The chemical problem at this site is that exposed aromatic rings sit right beside arginines, so a binder has to cover greasy surface while accommodating charged groups that prefer water. The target is a bacterial protein containing a PadR transcription regulator N-terminal domain, and the binder is a nanobody.

Target sequence: MATAVPALSYTGLFVLQALERGHRFGFDIMDVTGLPSGTIYPALRRLEALALVRSDWEPNHRAREEGRPRRRYYELTPAGRRRLGEAEVRYRALGRLFARRSSS

Starting nanobody: QVQLQESGGGLVQAGGSLRLSCAASGRTSSINAMGWFRQAPGKEREFVTAIDLRDGDTNYADSVKGRFTISRDNAKNTAYLQMNSLKPEDTAVYYCAGEGDRYAIMDGRPAYWGQGTQVTVSS

Folding the sequences together gives this model.
Amino acid sequence: MATAVPALSYTGLFVLQALERGHRFGFDIMDVTGLPSGTIYPALRRLEALALVRSDWEPNHRAREEGRPRRRYYELTPAGRRRLGEAEVRYRALGRLFARRSSS
Amino acid sequence: QVQLQESGGGLVQAGGSLRLSCAASGRTSSINAMGWFRQAPGKEREFVTAIDLRDGDTNYADSVKGRFTISRDNAKNTAYLQMNSLKPEDTAVYYCAGEGDRYAIMDGRPAYWGQGTQVTVSS
Repeated sequence: MATAVPALSYTGLFVLQALERGHRFGFDIMDVTGLPSGTIYPALRRLEALALVRSDWEPNHRAREEGRPRRRYYELTPAGRRRLGEAEVRYRALGRLFARRSSS
Repeated sequence: QVQLQESGGGLVQAGGSLRLSCAASGRTSSINAMGWFRQAPGKEREFVTAIDLRDGDTNYADSVKGRFTISRDNAKNTAYLQMNSLKPEDTAVYYCAGEGDRYAIMDGRPAYWGQGTQVTVSS
């Protein structure tokens, strides 16, 4: 039974866009979105619970080579890529509609 | 402008217990998570545990699971670390950390650090 697809929040959209652009770590996503940790990290957890994002720990040897603690990285799932594409199409369509209504 | 102050460090024999406290003051509404890191001589600072101040959810490093317990008392803006079954390998300076989310603490870049308290476990 297909039902209406739940809309992404602005935060969810921004996070998926950052991941699509290759940002993998929570702090990098914070930097590119301008949103704080208390907003970005809960959004990542919600998107993971919806299976739109997955996460894992980076390999130990990579963190050791760079002299830092292991970081949790995030990436889009196939479902996340599809959902982002659907949201972007829907957003563009709404933008066109509102632009015609608001033009003077 | 959050200040974190640790207390409760000291010398303890292997197998013993110790309880650390971390009192937060200042703009404490800017943090939603507190946690602990430790740094042994000659080693990098490492994550120990974190707790979400609102729902109490926790994370632990594998090396301390089952031995250490983090808790909080929101009325006192204080986090506690109960350390049981202590080993000489637990010898370190323990640092309190504060951030907007416990996963940001786990990523090793918390916004606020305490000054540290020494824990020494003798064999």

Numbering runs sequentially along each chain, not by an antibody scheme. All structures and effects here are computed, and none comes from an experiment.

The target presents Phe27, Ser37, Tyr41 and Arg45 on helices, and Trp57 and Arg72 on strands. The starting nanobody meets them with CDR3: its Asp101 forms a salt bridge with target Arg45, its Asp107 hydrogen bonds to target Tyr41, and its Tyr103, Ala104, Met106 and Arg109 supply packing. Every mutation is in the nanobody, and each mutant is built from and compared with the current lead, initially this sequence.

## Mutant 1: M106L, R109K, A111Q

So here's the deal with M106L, R109K and A111Q: the mutant is predicted to bind worse. In the lead's CDR3, Met106 rests on target Trp57, Arg109 rests on target Phe27, and Ala111 has no consistent partner. The mutant has no reliable pose, so the loss can't be traced to any one mutation.

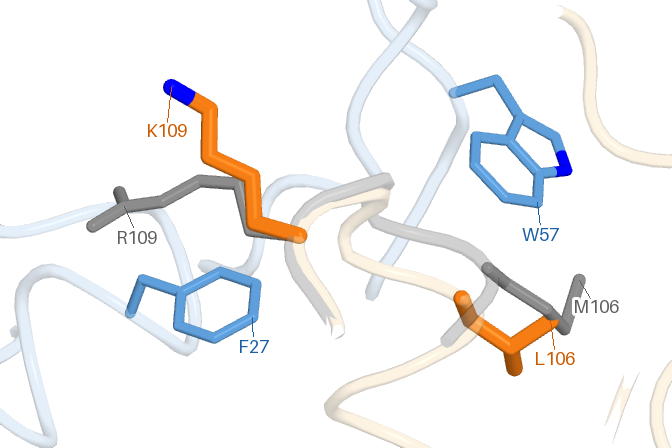
M106L and R109K overlaid on the earlier pose near target Phe27 and Trp57, with old side chains gray, new ones orange and target residues blue. In every panel, a dashed line is a polar contact in that particular model; a bond that most other predictions lack is treated as absent in the text.

## Mutant 2: Y103H

The Y103H mutant's predicted grip is looser than before. The CDR3 tyrosine packs against target Tyr41, Arg45 and Arg72, while the histidine version can't be placed with confidence. The smaller ring may cover too little surface in this arrangement of the loop. The starting sequence stays the lead.

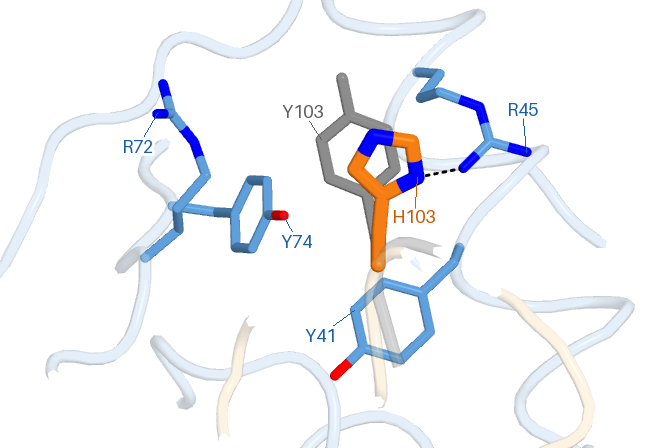
Y103H with target Tyr41, Arg45, Arg72 and Tyr74.

## Mutant 3: G100I, Y103H, A111Q

Our calculations indicate that G100I, Y103H and A111Q together favor complex formation. The pose shifts. Gly100 offered a backbone hydrogen bond to target Ser37, whereas Ile100 lays hydrocarbon against target Gly38, Tyr41 and Pro42. His103 packs on target Trp57 and Arg72 and hydrogen bonds to target Tyr74, and Gln111 grazes target Ser37.

In the framework, Phe47 picks up target Pro69 and Asp62 pairs with target Arg64, while Glu44 leaves target Gly67. Histidine loses on its own, so its value apparently depends on its companions. All three mutations carry forward.

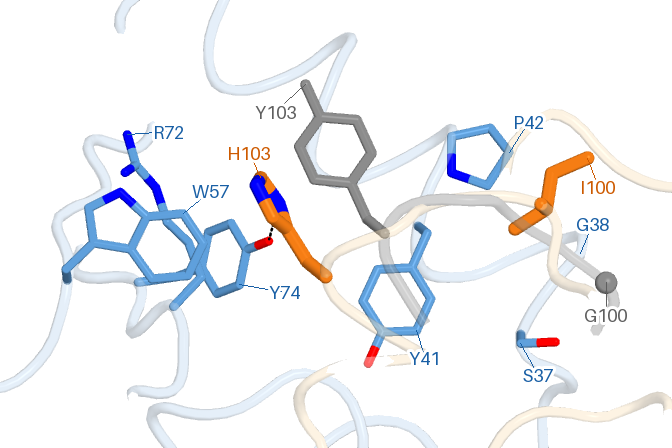
Y103H and G100I with target Gly38, Tyr41, Pro42, Trp57, Arg72 and Tyr74.

## Mutant 4: D101T, H103N, M106R

With D101T, H103N and M106R, predicted binding is far worse. No convincing pose emerges. Threonine can't reproduce Asp101's salt bridge to target Arg45, asparagine lacks His103's ring, and arginine replaces the methionine on target Trp57 with a charge facing an arginine-rich site. Any of these could contribute.

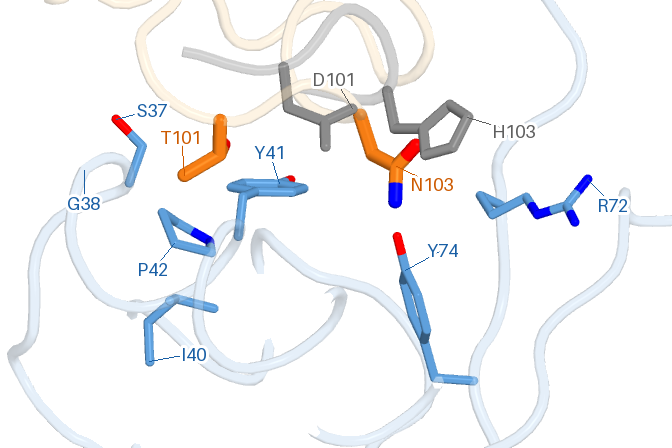
H103N and D101T overlaid on the earlier pose near target Tyr41, Arg72 and Tyr74.

## Mutant 5: N59L, D107W, R109I

The modelled grip with N59L, D107W and R109I is much looser. In the lead, CDR2's Asn59 only brushes target Trp57, but Asp107 hydrogen bonds to target Tyr41 and Arg109 pairs with target Asp31, both also packing on target Phe27. Hydrophobic replacements can't preserve that polar chemistry, which may be why the pose becomes uncertain.

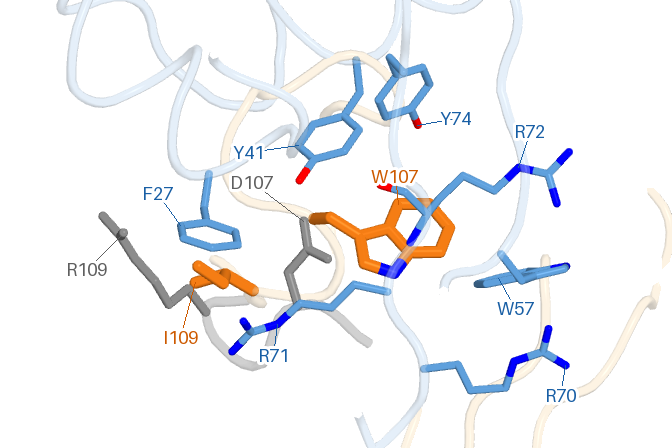
D107W and R109I overlaid on the earlier pose near target Phe27, Tyr41 and Arg71.

## Mutant 6: E99L, R102H, R109S

The calculations come down heavily against complex formation with E99L, R102H and R109S. These CDR3 mutations remove the carboxylate that hydrogen bonds to target Ser37, an arginine skimming target Trp57, and the long side chain reaching target Phe27 and Asp31. Without a dependable pose, their effects can't be separated.

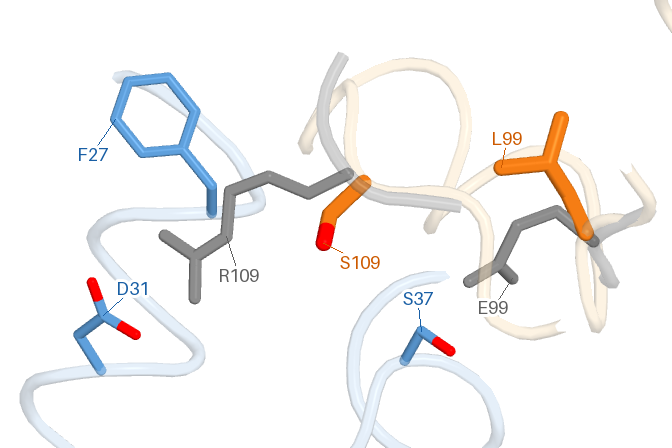
R109S and E99L overlaid on the earlier pose near target Phe27, Asp31 and Ser37.

## Mutant 7: I100Y, D107Y, R109K

Here's the deal with I100Y, D107Y and R109K: binding is expected to be far worse. The binding mode is unresolved. One tyrosine may be too large for Ile100's spot against target Gly38 and Pro42, and the other displaces the carboxylate bonded to target Tyr41. The contribution of lysine, replacing the arginine on target Phe27 and Asp31, is unclear.

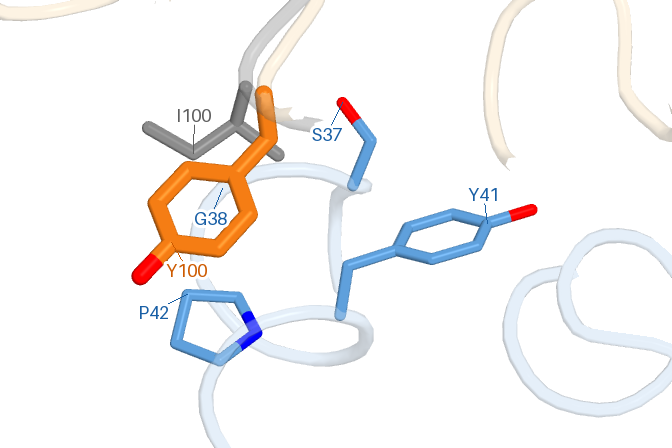
I100Y overlaid on the earlier pose near target Gly38, Tyr41 and Pro42.

## Mutant 8: E99F

E99F has a much looser predicted grip. Glu99 hydrogen bonds to target Ser37, which a phenylalanine side chain can't do, and the mutant finds no trustworthy pose. Either the lost bond or a bulky hydrophobe at the base of CDR3 could be responsible.

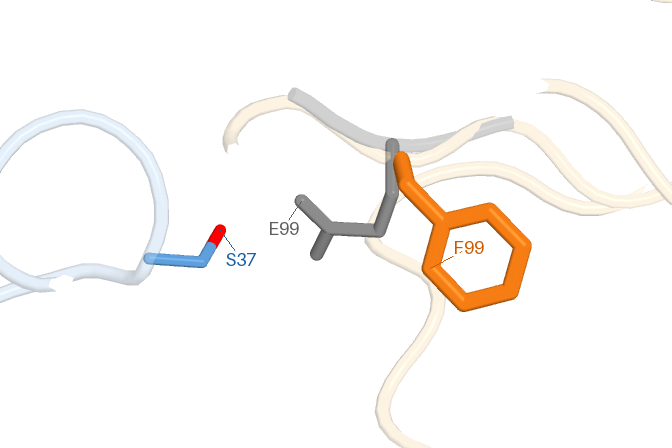
E99F overlaid on the earlier pose near target Ser37.

## Mutant 9: R54E

Our calculations indicate that R54E disfavors complex formation. Arg54 in CDR2 sits near target Arg45, so reversing its charge looks attractive on paper. But Glu54 forms no lasting contact, and the nanobody's His103 loses its hydrogen bond to target Tyr74. Removing a repulsion evidently doesn't guarantee a gain, and the lead is unchanged.

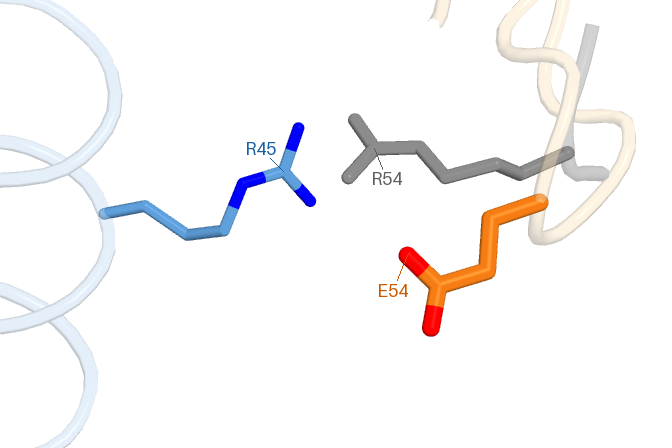
R54E with target Arg45.

## Mutant 10: R109K

R109K is predicted to bind better. Arg109 packs on target Phe27 and pairs with target Asp31, yet Lys109 holds no steady contact. Elsewhere in CDR3, His103 takes over from Ile100 in packing on target Tyr41. The contacts don't really explain the gain, but they suggest that the salt bridge is dispensable. This becomes the current lead.

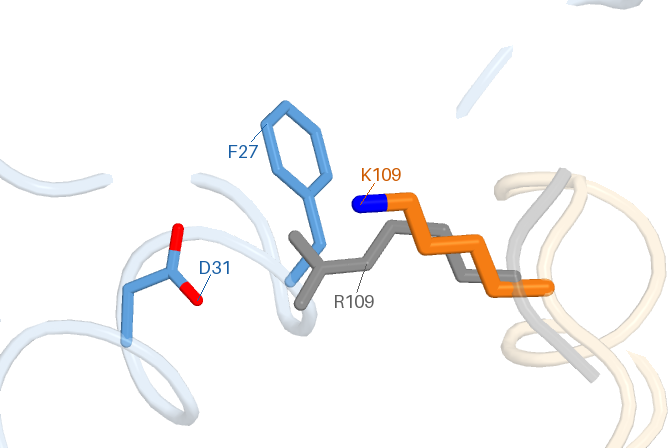
R109K with target Phe27 and Asp31.

## Mutant 11: R54S, E99S, R102Y

With R54S, E99S and R102Y, the computed grip is tighter than before. The old residues respectively crowd target Arg45 with like charge, hydrogen bond to target Ser37 and graze target Trp57. None of their replacements keeps a regular contact. Instead, the nanobody's Asp107 regains packing on target Tyr41, and its Lys109 gains packing on target Met30 and a backbone hydrogen bond to target Ser37, although His103 lets go of target Tyr74.

Shedding two arginines plausibly suits this positive site, though no single mutation can be credited. Serine's acceptance at 99 suggests that phenylalanine's trouble is bulk or greasiness more than the lost bond. All three carry forward.

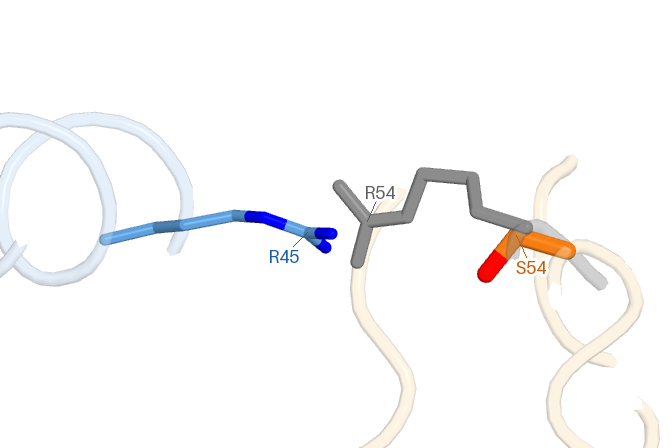
R54S with target Arg45.

## Mutant 12: A104H, D107G, P110I

By our calculations, A104H, D107G and P110I strongly disfavor the complex. Ala104 and Asp107 both sit against target Tyr41, while Pro110 just touches target Ser37. Histidine may crowd the tyrosine, glycine deletes the hydrogen-bonding side chain, and losing proline may loosen CDR3. No reliable pose is available to test these ideas.

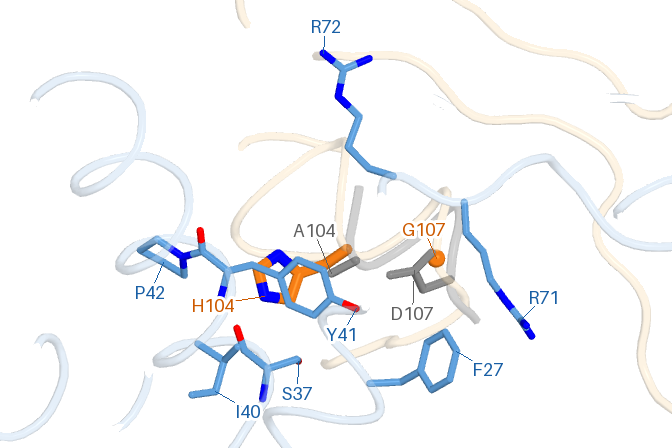
D107G and A104H overlaid on the earlier pose near target Phe27, Tyr41 and Arg71.

## Mutant 13: M106L

So here's the deal with M106L: it is predicted to bind better. Methionine packs on target Trp57, and leucine keeps that contact while adding target Pro69. Its branched tip probably fits better between the two rings. Leu106 joins the current lead. Both it and Lys109 appear in mutant 1, so a losing combination can contain mutations that help in another background.

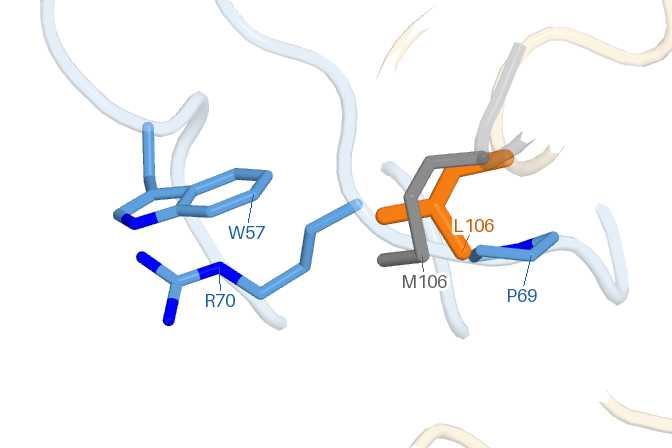
M106L with target Trp57, Pro69 and Arg70.

## Mutant 14: N59Y, I100F, L106M

The expected grip with N59Y, I100F and L106M is far looser. The pose is no longer well defined. Methionine undoes the leucine gain at target Trp57 and Pro69, tyrosine adds bulk where Asn59 skims that proline, and phenylalanine may fit target Pro42 less well than isoleucine does.

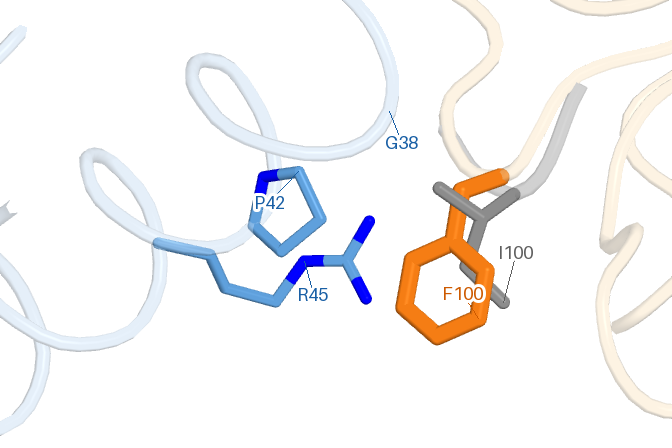
I100F overlaid on the earlier pose near target Gly38, Pro42 and Arg45.

## Mutant 15: D107T

Our calculations indicate that D107T strongly disfavors complex formation. Asp107 packs on target Phe27 and Tyr41 and hydrogen bonds to the latter, while the threonine mutant can't be confidently docked. Since threonine is also small and polar, the carboxylate's charge or geometry seems to matter. That fits the losses seen with tryptophan, tyrosine and glycine here.

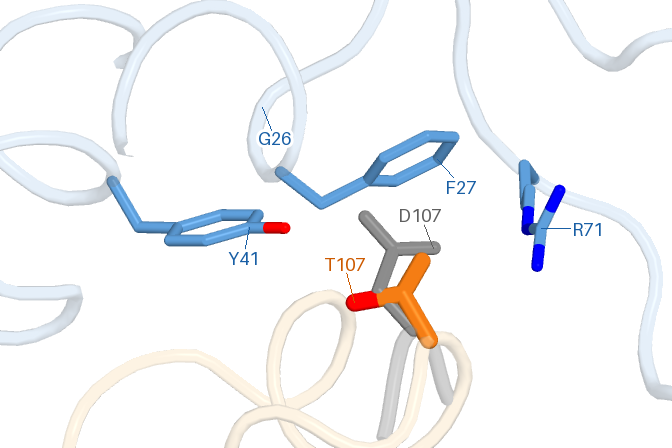
D107T overlaid on the earlier pose near target Phe27, Tyr41 and Arg71.

## Mutant 16: N59W, I100M, K109L

N59W, I100M and K109L together are predicted to bind far worse. Tryptophan enlarges a marginal contact with target Pro69, methionine replaces the branched side chain on target Pro42, and leucine shortens and neutralizes the lysine lying across target Phe27 and Met30. The pose is too uncertain to say which matters most.

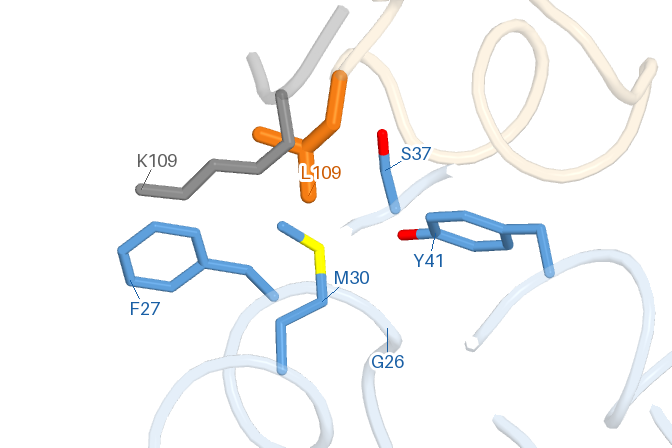
K109L with target Phe27, Met30 and Ser37.

## Mutant 17: H103Y, A104G, K109R

With H103Y, A104G and K109R, the modelled grip is much looser. Tyr103 keeps histidine's contacts with target Tyr41, Trp57 and Arg72 and adds target Arg45. However, Gly104 only brushes target Tyr41, where alanine packs against it, and Arg109 retains target Met30 and Ser37 but loses target Phe27. Thinner coverage of those two rings may contribute, as may glycine's flexibility. The lead stands.

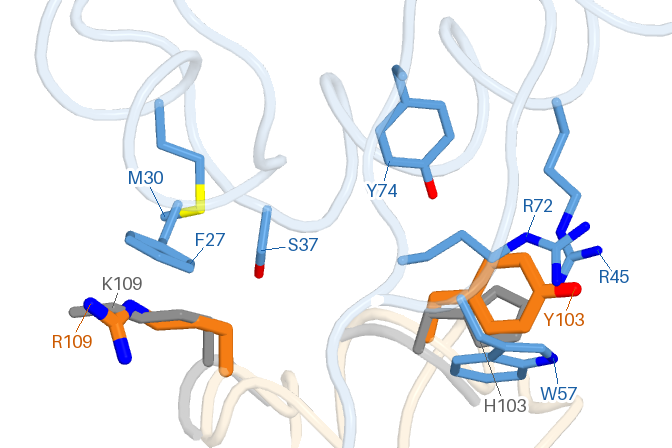
H103Y and K109R with target Phe27, Met30, Arg45, Trp57 and Arg72.

## What the predictions favor

The best design overall is mutant 13, carrying R54S, E99S, G100I, R102Y, Y103H, M106L, R109K and A111Q. It is predicted to bind far better than the start, with a confidently modelled interface.

Final nanobody: QVQLQESGGGLVQAGGSLRLSCAASGRTSSINAMGWFRQAPGKEREFVTAIDLSDGDTNYADSVKGRFTISRDNAKNTAYLQMNSLKPEDTAVYYCAGSIDYHAILDGKPQYWGQGTQVTVSS

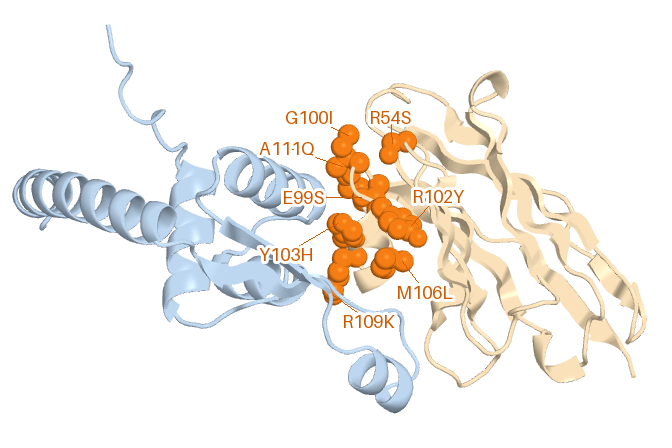
The final complex, with the target pale blue, the nanobody pale orange and side chains that differ from the start as orange spheres.

The predictions favor a CDR3 that surrounds target Tyr41, using Asp101, His103, a small Ala104 and Asp107. Aspartate at 107 has the clearest support, since every mutant replacing it fares far worse. Asp101 also pairs with target Arg45, and His103 spans target Trp57 and Arg72, though histidine wins only in combination.

Around that core, the models prefer branched aliphatic side chains: Ile100 on target Pro42, and Leu106 on target Trp57 and Pro69, with framework Phe47 sharing that proline. Lysine suits 109 in this pose, lying along target Phe27 and Met30, and Gln111 rests on target Gly38. Small, neutral serine is accepted at 54 and 99.

The predictions argue against replacing Asp107, putting a bulky hydrophobe at 99, or reversing the charge at 54. Aromatics at 100 and large hydrophobes at 59 also look unpromising, though they appear only alongside other mutations. Simply adding greasy bulk is not what this target seems to want: the models favor close-fitting side chains on its rings, with the two aspartates kept in place.